# Fitting an antibody to the bacterial toxin RelE

An aspartate in a surface loop, with a second aspartate right beside it, marks one face of the bacterial addiction module toxin RelE. This protein is the target, and the binder is an antibody Fv made of heavy-chain and light-chain variable domains.

Target sequence: MYQIRYRSSAAKMLQRMPNNIAKTVVRKINQLAENPYAPNNNVTRLTGERGYRLRVGDWRVLYEIHDDTVIIEIVKIGPRGGVYR

Starting antibody: VH: DVQLQESGPSLVKPSQTLSLTCSVTGDSITNRAWSWIRKFPGNRLEYMGFVLTSGNTSYNPSLKSRISITRDTSKNQYYLDLNSVTTEDTATYYCANRILKYWGQGTLVTVSA VL: DIVLTQSPATLSVTPGNSVSLSCRASQSVNDQLHWYQQKSHESPRLLIKYASELMSGIPSRFSGSGSGTDFTLSINSVETEDFGMYFCQQRPTLNFTFGGGTKLEIK

Computed backbone of the complex, before any changes:
């Protein structure tokens, strides 16, 4: 099972989000830990980067899979269209 | 760059424990997860398991009652113990990092009476 | 476990000709498939990651394609140094599995 690690920017965004949305985002992130490569219509591998994007409603989670250490690093969380800034 | 070297006996008797050492240079073993792989006669590869940076392990289910992967961070080495071997455990054994980018040269272990 | 079936088991080719090696997965692995080359008395060497991404230092005559369950490794204009074993390996499970291999040999 992969370990989830949040960068500080992602953790700060979770604190600023409405509580109900933040709970849903965390639950969806934790579901990746068992097998981040399982088929998932809400996951897109990012072109030209080593990262992934998880869709949760109007929110996006950018993350990286570090297979060598078995860690999923949550890089950024943001609303649709704003997560890439 | 990271280099790995297997060492240990080339001949083991049935029912004994096969014990191998992987010596790692070019990085601390605490910085990566490390694995063991074996290649049987006939060229079939089997991923045996790995040890995490935390020291926790994950094993191939077919081996989990017999396999132990440990490390000694002071020697920058990690180890394979495979208990109760049979002739079916005859293979070339490789150490590698978790993502199988860096491999040792491999060591043939024959299990024979 | 995810089973990978490689075909053909042996492929004989005259240097200069092009070949394609097949790997089929028992269930979808999306693009999470790697290709390895192993020459005699050597360790496996990672050629292609994520089905199509060529590793640094690997000649451009190698390419990979496919997604889901059906994958191909292509070698354009095979050279004598290319003979050996080729394995595919799936990534989606913690317990990695390999195909049975394709032996590329001189015709």
């Amino acid at each position: 099972m992969y370990q989830i690690r949040y960068r500080s920017s992602a953790a700060k965004m979770l604190q600023r989000m409405p509580n109900n949305i933040a709970k849903t985002v965390v639950r969806k992130i934790n579901q990746l830990a068992e097998n981040p490569y399982a088929p998932n219509n809400n996951v897109t591998r990012l072109t030209g980067e080593r990262g992934y994007r998880l869709r949760v409603g109007d929110w996006r989670v950018l993350y990286e899979i570090h297979d060598d250490t078995v860690i999923i690093e949550i890089v950024k969380i943001g609303p649709r269209g704003g997560v890439y800034r | 760059d990271v280099q790995l070297q297997e060492s240990g006996p080339s001949l083991v008797k049935p029912s004994q424990t096969l014990s191998l050492t992987c010596s790692v240079t070019g990085d601390s073993i605490t910085n990566r997860a490390w694995s063991w792989i074996r290649k049987f006669p006939g060229n079939r590869l089997e991923y045996m398991g790995f040890v995490l940076t935390s020291g926790n392990t994950s094993y191939n289910p077919s081996l989990k009652s017999r396999i132990s992967i440990t490390r000694d961070t002071s020697k920058n080495q990690y180890y394979l113990d495979l208990n109760s071997v049979t002739t079916e455990d005859t293979a070339t054994y490789y150490c590698a990092n978790r993502i199988l980018k860096y491999w040792g040269q491999g060591t043939l272990v024959t299990v024979s009476a | 476990d995810i089973v990978l079936t490689q075909s053909p088991a042996t492929l004989s080719v005259t240097p200069g000709n092009s070949v394609s090696l097949s790997c089929r997965a028992s269930q979808s692995v999306n693009d999470q498939l790697h290709w390895y080359q192993q020459k005699s008395h050597e360790s496996p060497r990672l050629l292609i990651k994520y089905a199509s991404e060529l590793m640094s230092g690997i000649p451009s005559r190698f390419s990979g394609s496919g997604s889901g369950t059906d994958f191909t490794l292509s070698i354009n204009s095979v050279e004598t140094e290319d003979f050996g074993m080729y394995f595919c390996q799936q990534r989606p499970t913690l317990n990695f599995t390999f195909g049975g291999g394709t032996k590329l040999e001189i015709k």

All structures and outcomes here are computed rather than measured, with each effect judged by comparing predicted interfaces. Residues are numbered sequentially along each chain, not by an antibody scheme. Each design is built on, and compared with, the current lead, which at first is the starting antibody.

## Design 1: heavy-chain Ala33→Phe + light-chain Tyr50→Gly

Q: The starting antibody cannot be placed reliably on RelE, so neither old residue has assignable contacts. What follows from adding a ring in CDR-H1 and removing one from CDR-L2?

A: The design comes out behind in the prediction, and both substitutions are dropped. Its placement remains uncertain, so contacts cannot explain the result.

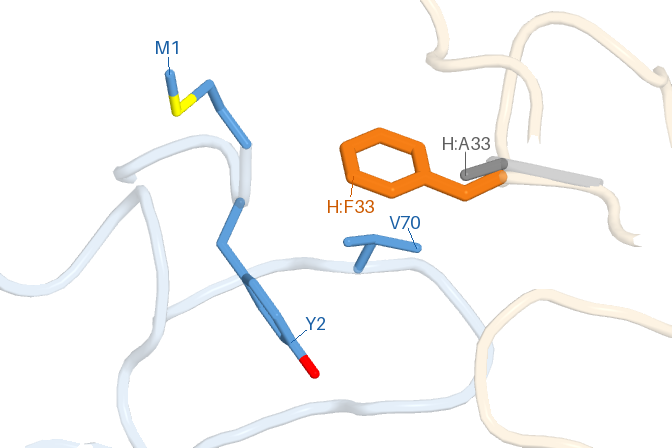
Heavy-chain Ala33→Phe with target Met1, Tyr2 and Val70, the old binder laid onto the new pose, showing the old side chain in gray, the new in orange and target residues in blue. These views use one predicted model apiece and draw its polar contacts as dashes; some don't hold up in repeat predictions, and the text doesn't count them.

## Design 2: light-chain Leu94→Ile

Q: Leu94 in CDR-L3 has no dependable partners in the current lead. Does moving its branch point matter?

A: Predicted affinity is essentially unchanged, and leucine stays. The antibody still has no settled position on the target.

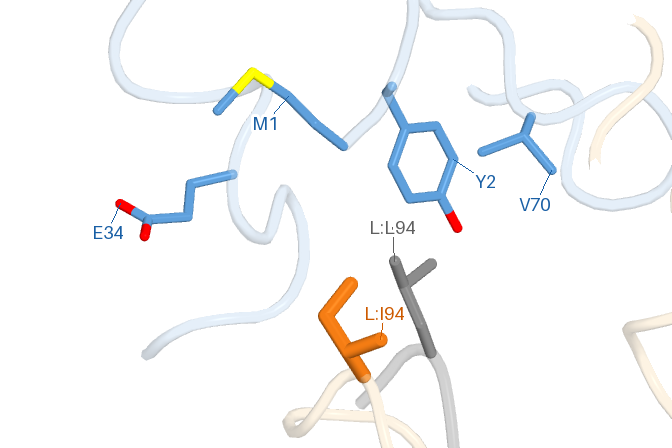
Light-chain Leu94→Ile with target Met1, Tyr2, Glu34 and Val70.

## Design 3: heavy-chain Asn97→Tyr + Arg98→Lys

Q: These CDR-H3 neighbours also lack trustworthy contacts. What if one becomes aromatic while the other keeps its positive charge on a different group?

A: The pair is expected to reduce affinity and is not kept. With the docking still unresolved, no structural cause can be given.

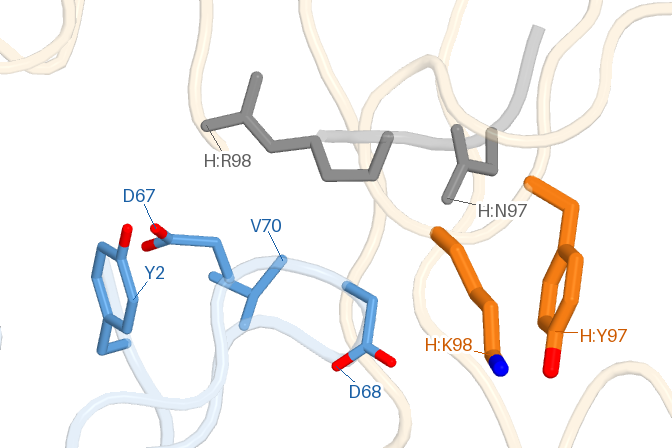
Heavy-chain Asn97→Tyr + Arg98→Lys with target Tyr2, Asp67, Asp68 and Val70.

## Design 4: light-chain Tyr50→Val

Q: Tyr50 in CDR-L2 has no defined partners. How does a compact, branched side chain fare in its place?

A: This design is predicted to bind more tightly and becomes the current lead. The antibody now takes a defined position, although Val50 makes no consistent contact with RelE. The tyrosine may have obstructed this approach. Glycine also removes the ring in design 1, but a second substitution clouds that comparison.

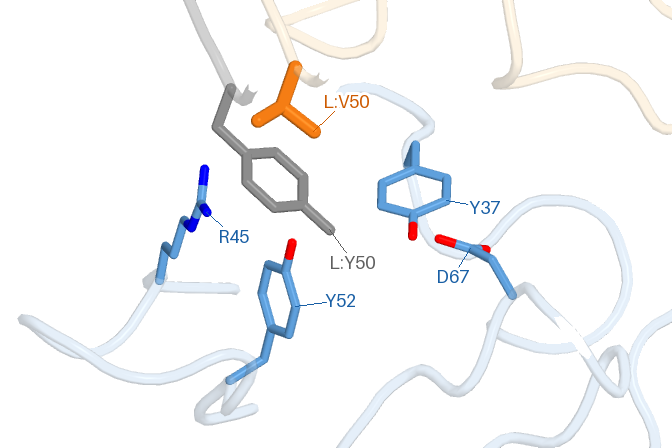
Light-chain Tyr50→Val with target Tyr37, Arg45, Tyr52 and Asp67.

## Design 5: heavy-chain Ile99→Leu + light-chain Leu94→Tyr

Q: Heavy-chain Ile99 rests against target Asp67 and Asp68, and light-chain Leu94 against target Met1 and Tyr2. What happens when the first is reshaped and the second enlarged?

A: Predicted binding is far weaker, so the current lead stands. The antibody can no longer be docked with confidence. Either substitution could spoil a close fit, and their effects cannot be separated here.

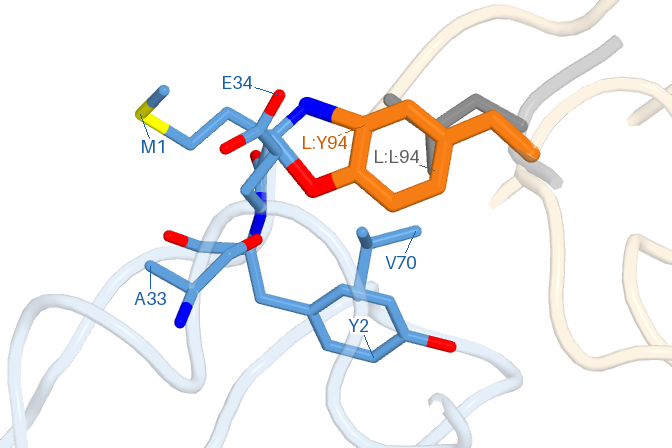
Light-chain Leu94→Tyr with target Met1, Tyr2, Ala33, Glu34 and Val70.

## Design 6: heavy-chain Ser54→Glu

Q: Ser54 in CDR-H2 makes no lasting contact with RelE. What does a longer, acidic side chain do?

A: The design comes out about level in the prediction and is not adopted. Glu54 only grazes target Gln3, while light-chain Asn30 gains a hydrogen bond to the backbone of target Tyr37. These additions apparently bring little net benefit.

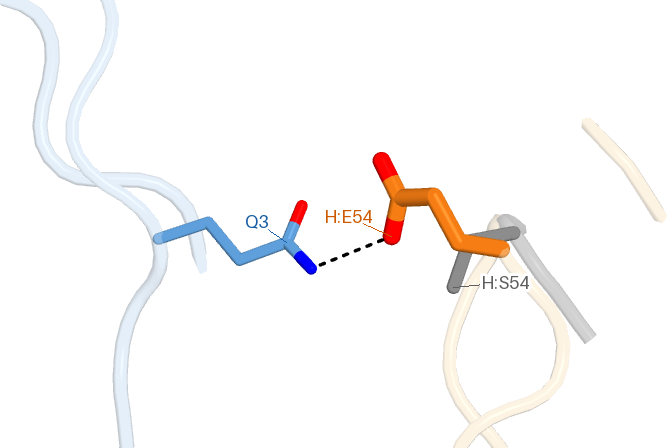
Heavy-chain Ser54→Glu with target Gln3.

## Design 7: heavy-chain Phe50→His + Ile99→Leu

Q: Phe50 in CDR-H2 brushes target Val70, and Ile99 in CDR-H3 lies against target Asp67 and Asp68. How does a more polar ring combine with a shifted branch?

A: The combination falls far behind in the prediction and is discarded. Again no reliable docking remains. Leu99 is shared with design 5, which casts suspicion on it, but it is never tested alone.

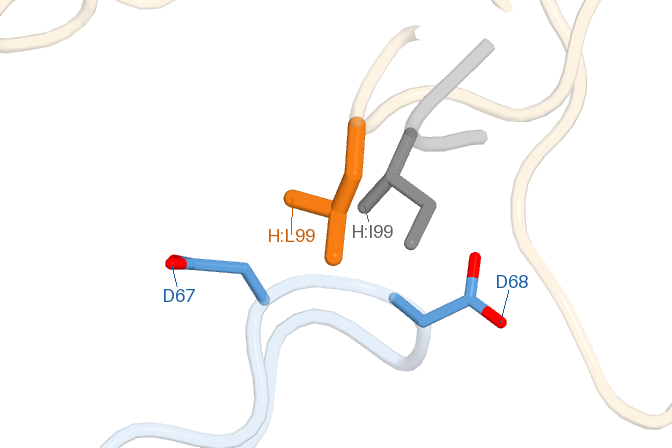
Heavy-chain Ile99→Leu with target Asp67 and Asp68.

## Design 8: heavy-chain Asn31→Tyr + Arg32→Gly

Q: In CDR-H1, Asn31 lightly touches target Thr69, and Arg32 just reaches target Asp68. What comes of adding a ring and removing a charge?

A: Weaker binding is predicted, and the current lead is retained. Tyr31 settles against target Thr69, while Gly32 only skims target Asp68 and Thr69. Losing a positive charge near the acidic loop, or loosening the backbone with glycine, may outweigh the new packing.

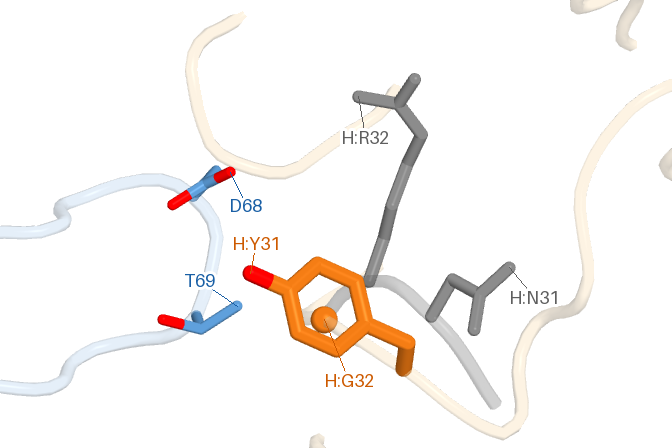
Heavy-chain Asn31→Tyr + Arg32→Gly with target Asp68 and Thr69.

## Design 9: heavy-chain Leu52→Asp + Ser54→Glu

Q: Leu52 leans on target Val70, while Ser54 has no regular partner. What is the effect of two carboxylates in CDR-H2?

A: They are expected to enhance affinity greatly, and this design becomes the current lead. Asp52 hydrogen-bonds to target Gln3, and Glu54 lies against that glutamine while forming a salt bridge with target Arg5. Heavy-chain Thr53 also gains a hydrogen bond to the glutamine, and heavy-chain Arg32 now packs against target Asp68 and forms a salt bridge with it.

Acidic groups plausibly suit a strand that offers an amide and a positive charge. Since Glu54 alone makes little difference in design 6, the gain seems to require Asp52, either by itself or together with Glu54.

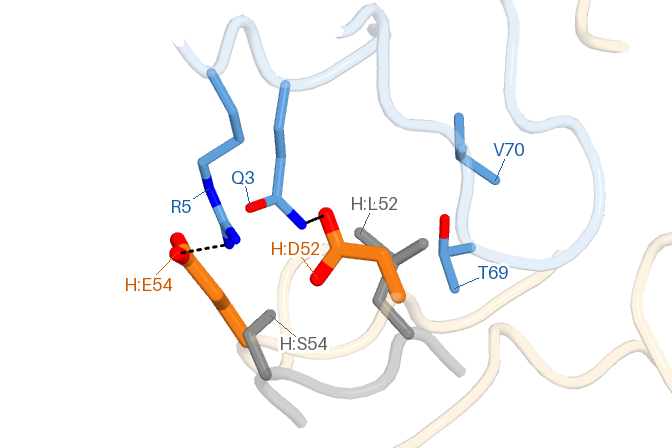
Heavy-chain Leu52→Asp + Ser54→Glu with target Gln3, Arg5, Thr69 and Val70.

## Design 10: heavy-chain Asp52→Asn + Arg98→Ser

Q: Asp52 hydrogen-bonds to target Gln3, and Arg98 lies across target Asp68 and Val70. What if both become neutral?

A: A large loss of affinity is expected, so neither substitution is kept. Asn52 has only glancing contact with target Gln3 and Thr69. Heavy-chain Thr53 loses its bond to that glutamine, Glu54 its packing there, and Arg32 its packing against target Asp68.

Heavy-chain Ser98 bonds to the backbone of target Asp67 and Asp68, and light-chain Leu94 reaches target Val70. These gains probably cannot replace the CDR-H2 network and the arginine's broad surface.

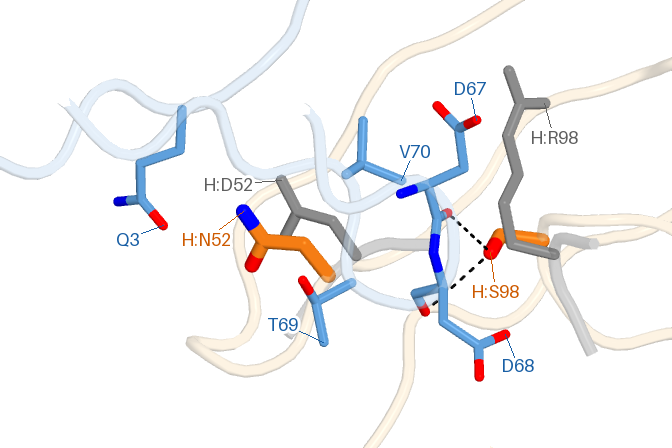
Heavy-chain Asp52→Asn + Arg98→Ser with target Gln3, Asp67, Asp68, Thr69 and Val70.

## Design 11: heavy-chain Thr53→Ser + Ile99→Thr

Q: Thr53 hydrogen-bonds to target Gln3 and sits against target Thr69, while Ile99 covers target Asp67 and Asp68. How do smaller, hydroxyl-bearing replacements compare?

A: They come out behind in the prediction and are set aside. Thr99 keeps the packing and adds a hydrogen bond to target Asp68, but Ser53 merely brushes target Thr69 and Ile71. Heavy-chain Asp52 and Glu54 lose their hold on target Gln3, and heavy-chain Arg32 its packing against target Asp68. New contacts join heavy-chain Asp52 to target Val70 and light-chain Asn30 to target Pro39. The methyl group of heavy-chain Thr53 may help keep CDR-H2 aligned.

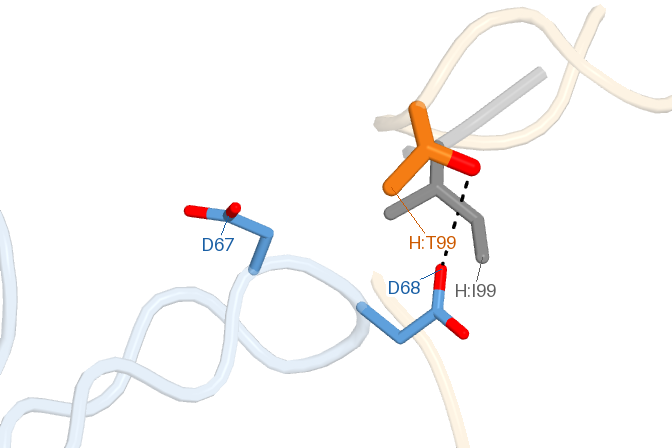
Heavy-chain Ile99→Thr with target Asp67 and Asp68.

## Design 12: heavy-chain Phe50→Gly + Arg98→Asn

Q: Both old residues now press against target Val70, and Arg98 also meets target Asp68. What does shrinking them do?

A: The antibody is predicted to bind more weakly, leaving the current lead in place. Gly50 has no stable contact, Asn98 hydrogen-bonds to the backbone of target Asp67, and light-chain Leu94 picks up target Val70. Stripping two large side chains from around that valine is a likely cost.

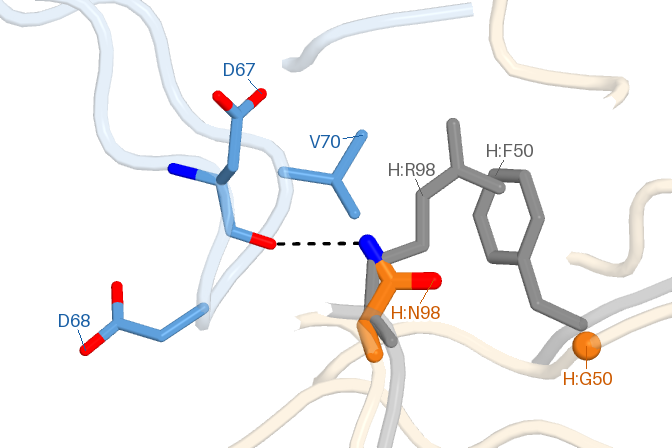
Heavy-chain Phe50→Gly + Arg98→Asn with target Asp67, Asp68 and Val70.

## Design 13: heavy-chain Ile99→Thr + light-chain Thr93→Ser

Q: Heavy-chain Ile99 rests on target Asp67 and Asp68, and light-chain Thr93 grazes target Asn35. What results from trimming both?

A: Predicted affinity hardly moves, and the pair is not carried forward. Thr99 preserves the packing and makes a hydrogen bond from its backbone to target Asp68, while Ser93 has no persistent partner. A close approach of like charges, light-chain Glu53 and target Glu49, also disappears. Threonine thus seems tolerated at heavy-chain 99, which points to Thr53→Ser as the likelier liability in design 11.

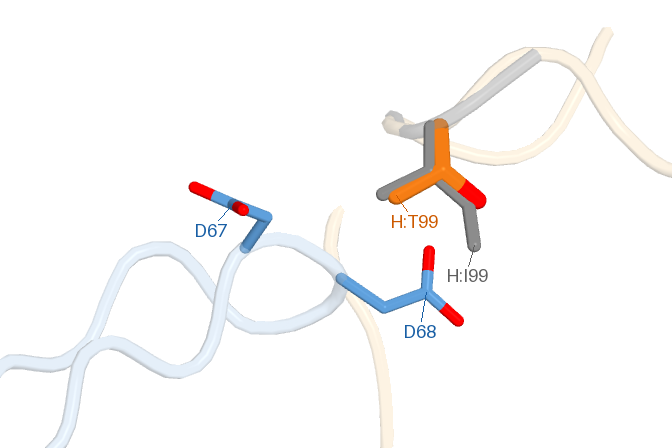
Heavy-chain Ile99→Thr beside target Asp67 and Asp68.

## Design 14: light-chain Pro92→Tyr

Q: The backbone of Pro92 in CDR-L3 hydrogen-bonds to target Asn35. What changes with a large aromatic side chain here?

A: The substitution is expected to enhance affinity and joins the current lead. Tyr92 packs against target Tyr37 and hydrogen-bonds to its backbone. Heavy-chain Thr53 gains a bond to target Arg5, and the backbone of heavy-chain Ile99 gains one to target Asp68, although light-chain Arg91 loses its packing against target Asp67. Tyrosine probably suits this spot by offering both a broad ring and hydrogen bonding.

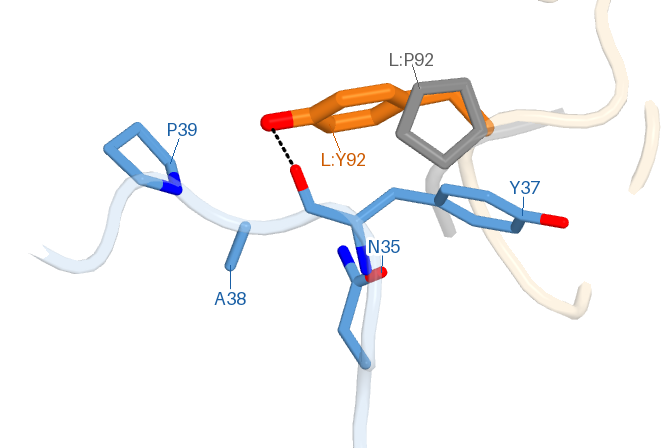
Light-chain Pro92→Tyr with target Asn35, Tyr37, Ala38 and Pro39.

## Design 15: heavy-chain Asn56→Ile

Q: Asn56 in CDR-H2 has no consistent contact with RelE. Does a hydrophobic replacement alter anything?

A: The prediction is roughly a tie, so asparagine remains. Ile56 finds no partner either, suggesting that this position lies outside the interface.

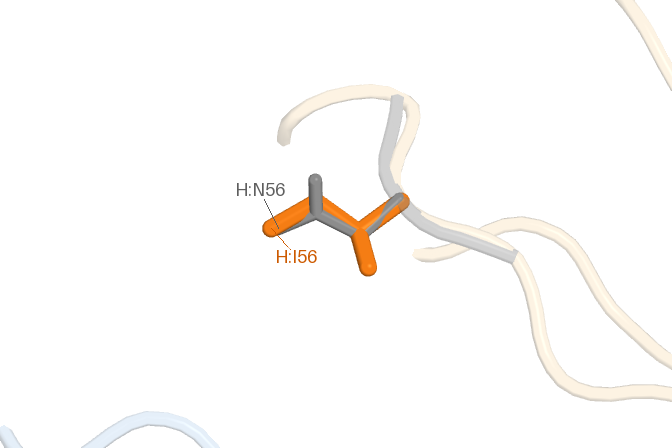
Heavy-chain Asn56→Ile, with no target residue near enough to draw.

## Design 16: heavy-chain Asn97→Gln + light-chain Leu94→Met

Q: Heavy-chain Asn97 hydrogen-bonds to target Asp68, and light-chain Leu94 nestles against target Met1 and Tyr2. How do longer side chains of similar chemistry fare?

A: The design is predicted to bind far more weakly and is dropped. Gln97 only brushes target Asp68, and Met94 keeps target Met1 but loses Tyr2. Heavy-chain Arg32 and Arg98 stop packing against target Asp68, and heavy-chain Thr53 loses its bond to target Arg5, though light-chain Arg91 regains target Asp67. Extra length at either position may upset a closely spaced fit.

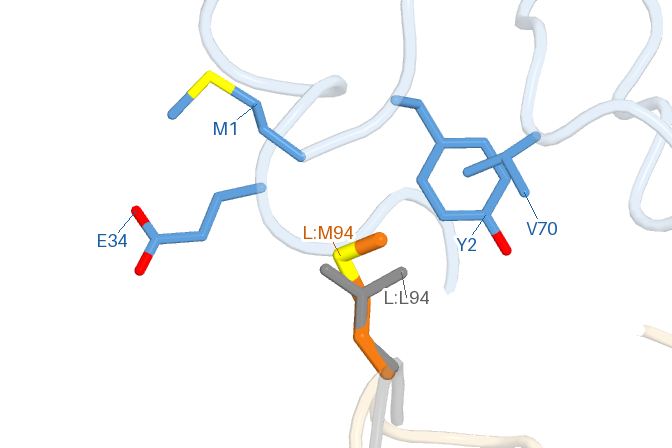
Light-chain Leu94→Met with target Met1, Tyr2, Glu34 and Val70.

## The resulting antibody

Design 14 is the best overall and comes out far ahead of the start in the prediction, with a confidently modelled interface. It carries heavy-chain Leu52→Asp + Ser54→Glu and light-chain Tyr50→Val + Pro92→Tyr.

Final sequences: VH: DVQLQESGPSLVKPSQTLSLTCSVTGDSITNRAWSWIRKFPGNRLEYMGFVDTEGNTSYNPSLKSRISITRDTSKNQYYLDLNSVTTEDTATYYCANRILKYWGQGTLVTVSA VL: DIVLTQSPATLSVTPGNSVSLSCRASQSVNDQLHWYQQKSHESPRLLIKVASELMSGIPSRFSGSGSGTDFTLSINSVETEDFGMYFCQQRYTLNFTFGGGTKLEIK

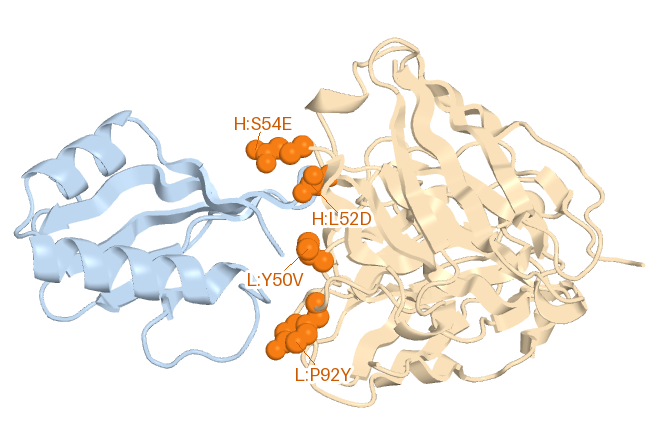
The whole final complex, with RelE in pale blue, the antibody in pale orange and the side chains that differ from the start as orange spheres.

## What RelE wants from a binder

The predictions favor a heavy chain that surrounds target Asp68. Heavy-chain Arg32 supplies a salt bridge, Asn97 a hydrogen bond from a short amide, and the backbones of Ala33, Arg98 and Ile99 further hydrogen bonds. Large side chains at heavy-chain 50 and 98 cover target Val70, while position 99 appears to accept either β-branched residue tried, isoleucine or threonine.

Facing target Gln3 and Arg5, the favored pattern is polar and acidic: heavy-chain Asp52, Thr53 and Glu54. In the final model all three engage the glutamine, and the threonine also bonds to the arginine.

On the light chain, the predictions favor Tyr92 alongside Gln32 against target Tyr37, a branched aliphatic residue at 94 against target Met1 and Tyr2, and compact valine over tyrosine at 50. Light-chain Asp31 forms a salt bridge with target Arg45, though its contribution is untested.

The changes to avoid are inferred from paired substitutions, so each is tentative. On the heavy chain they are neutralizing Asp52, trimming Thr53, shrinking Arg32, Phe50 or Arg98, enlarging Ala33 or Asn97, and placing leucine at 99. On the light chain, the predictions disfavor designs with tyrosine or methionine at 94.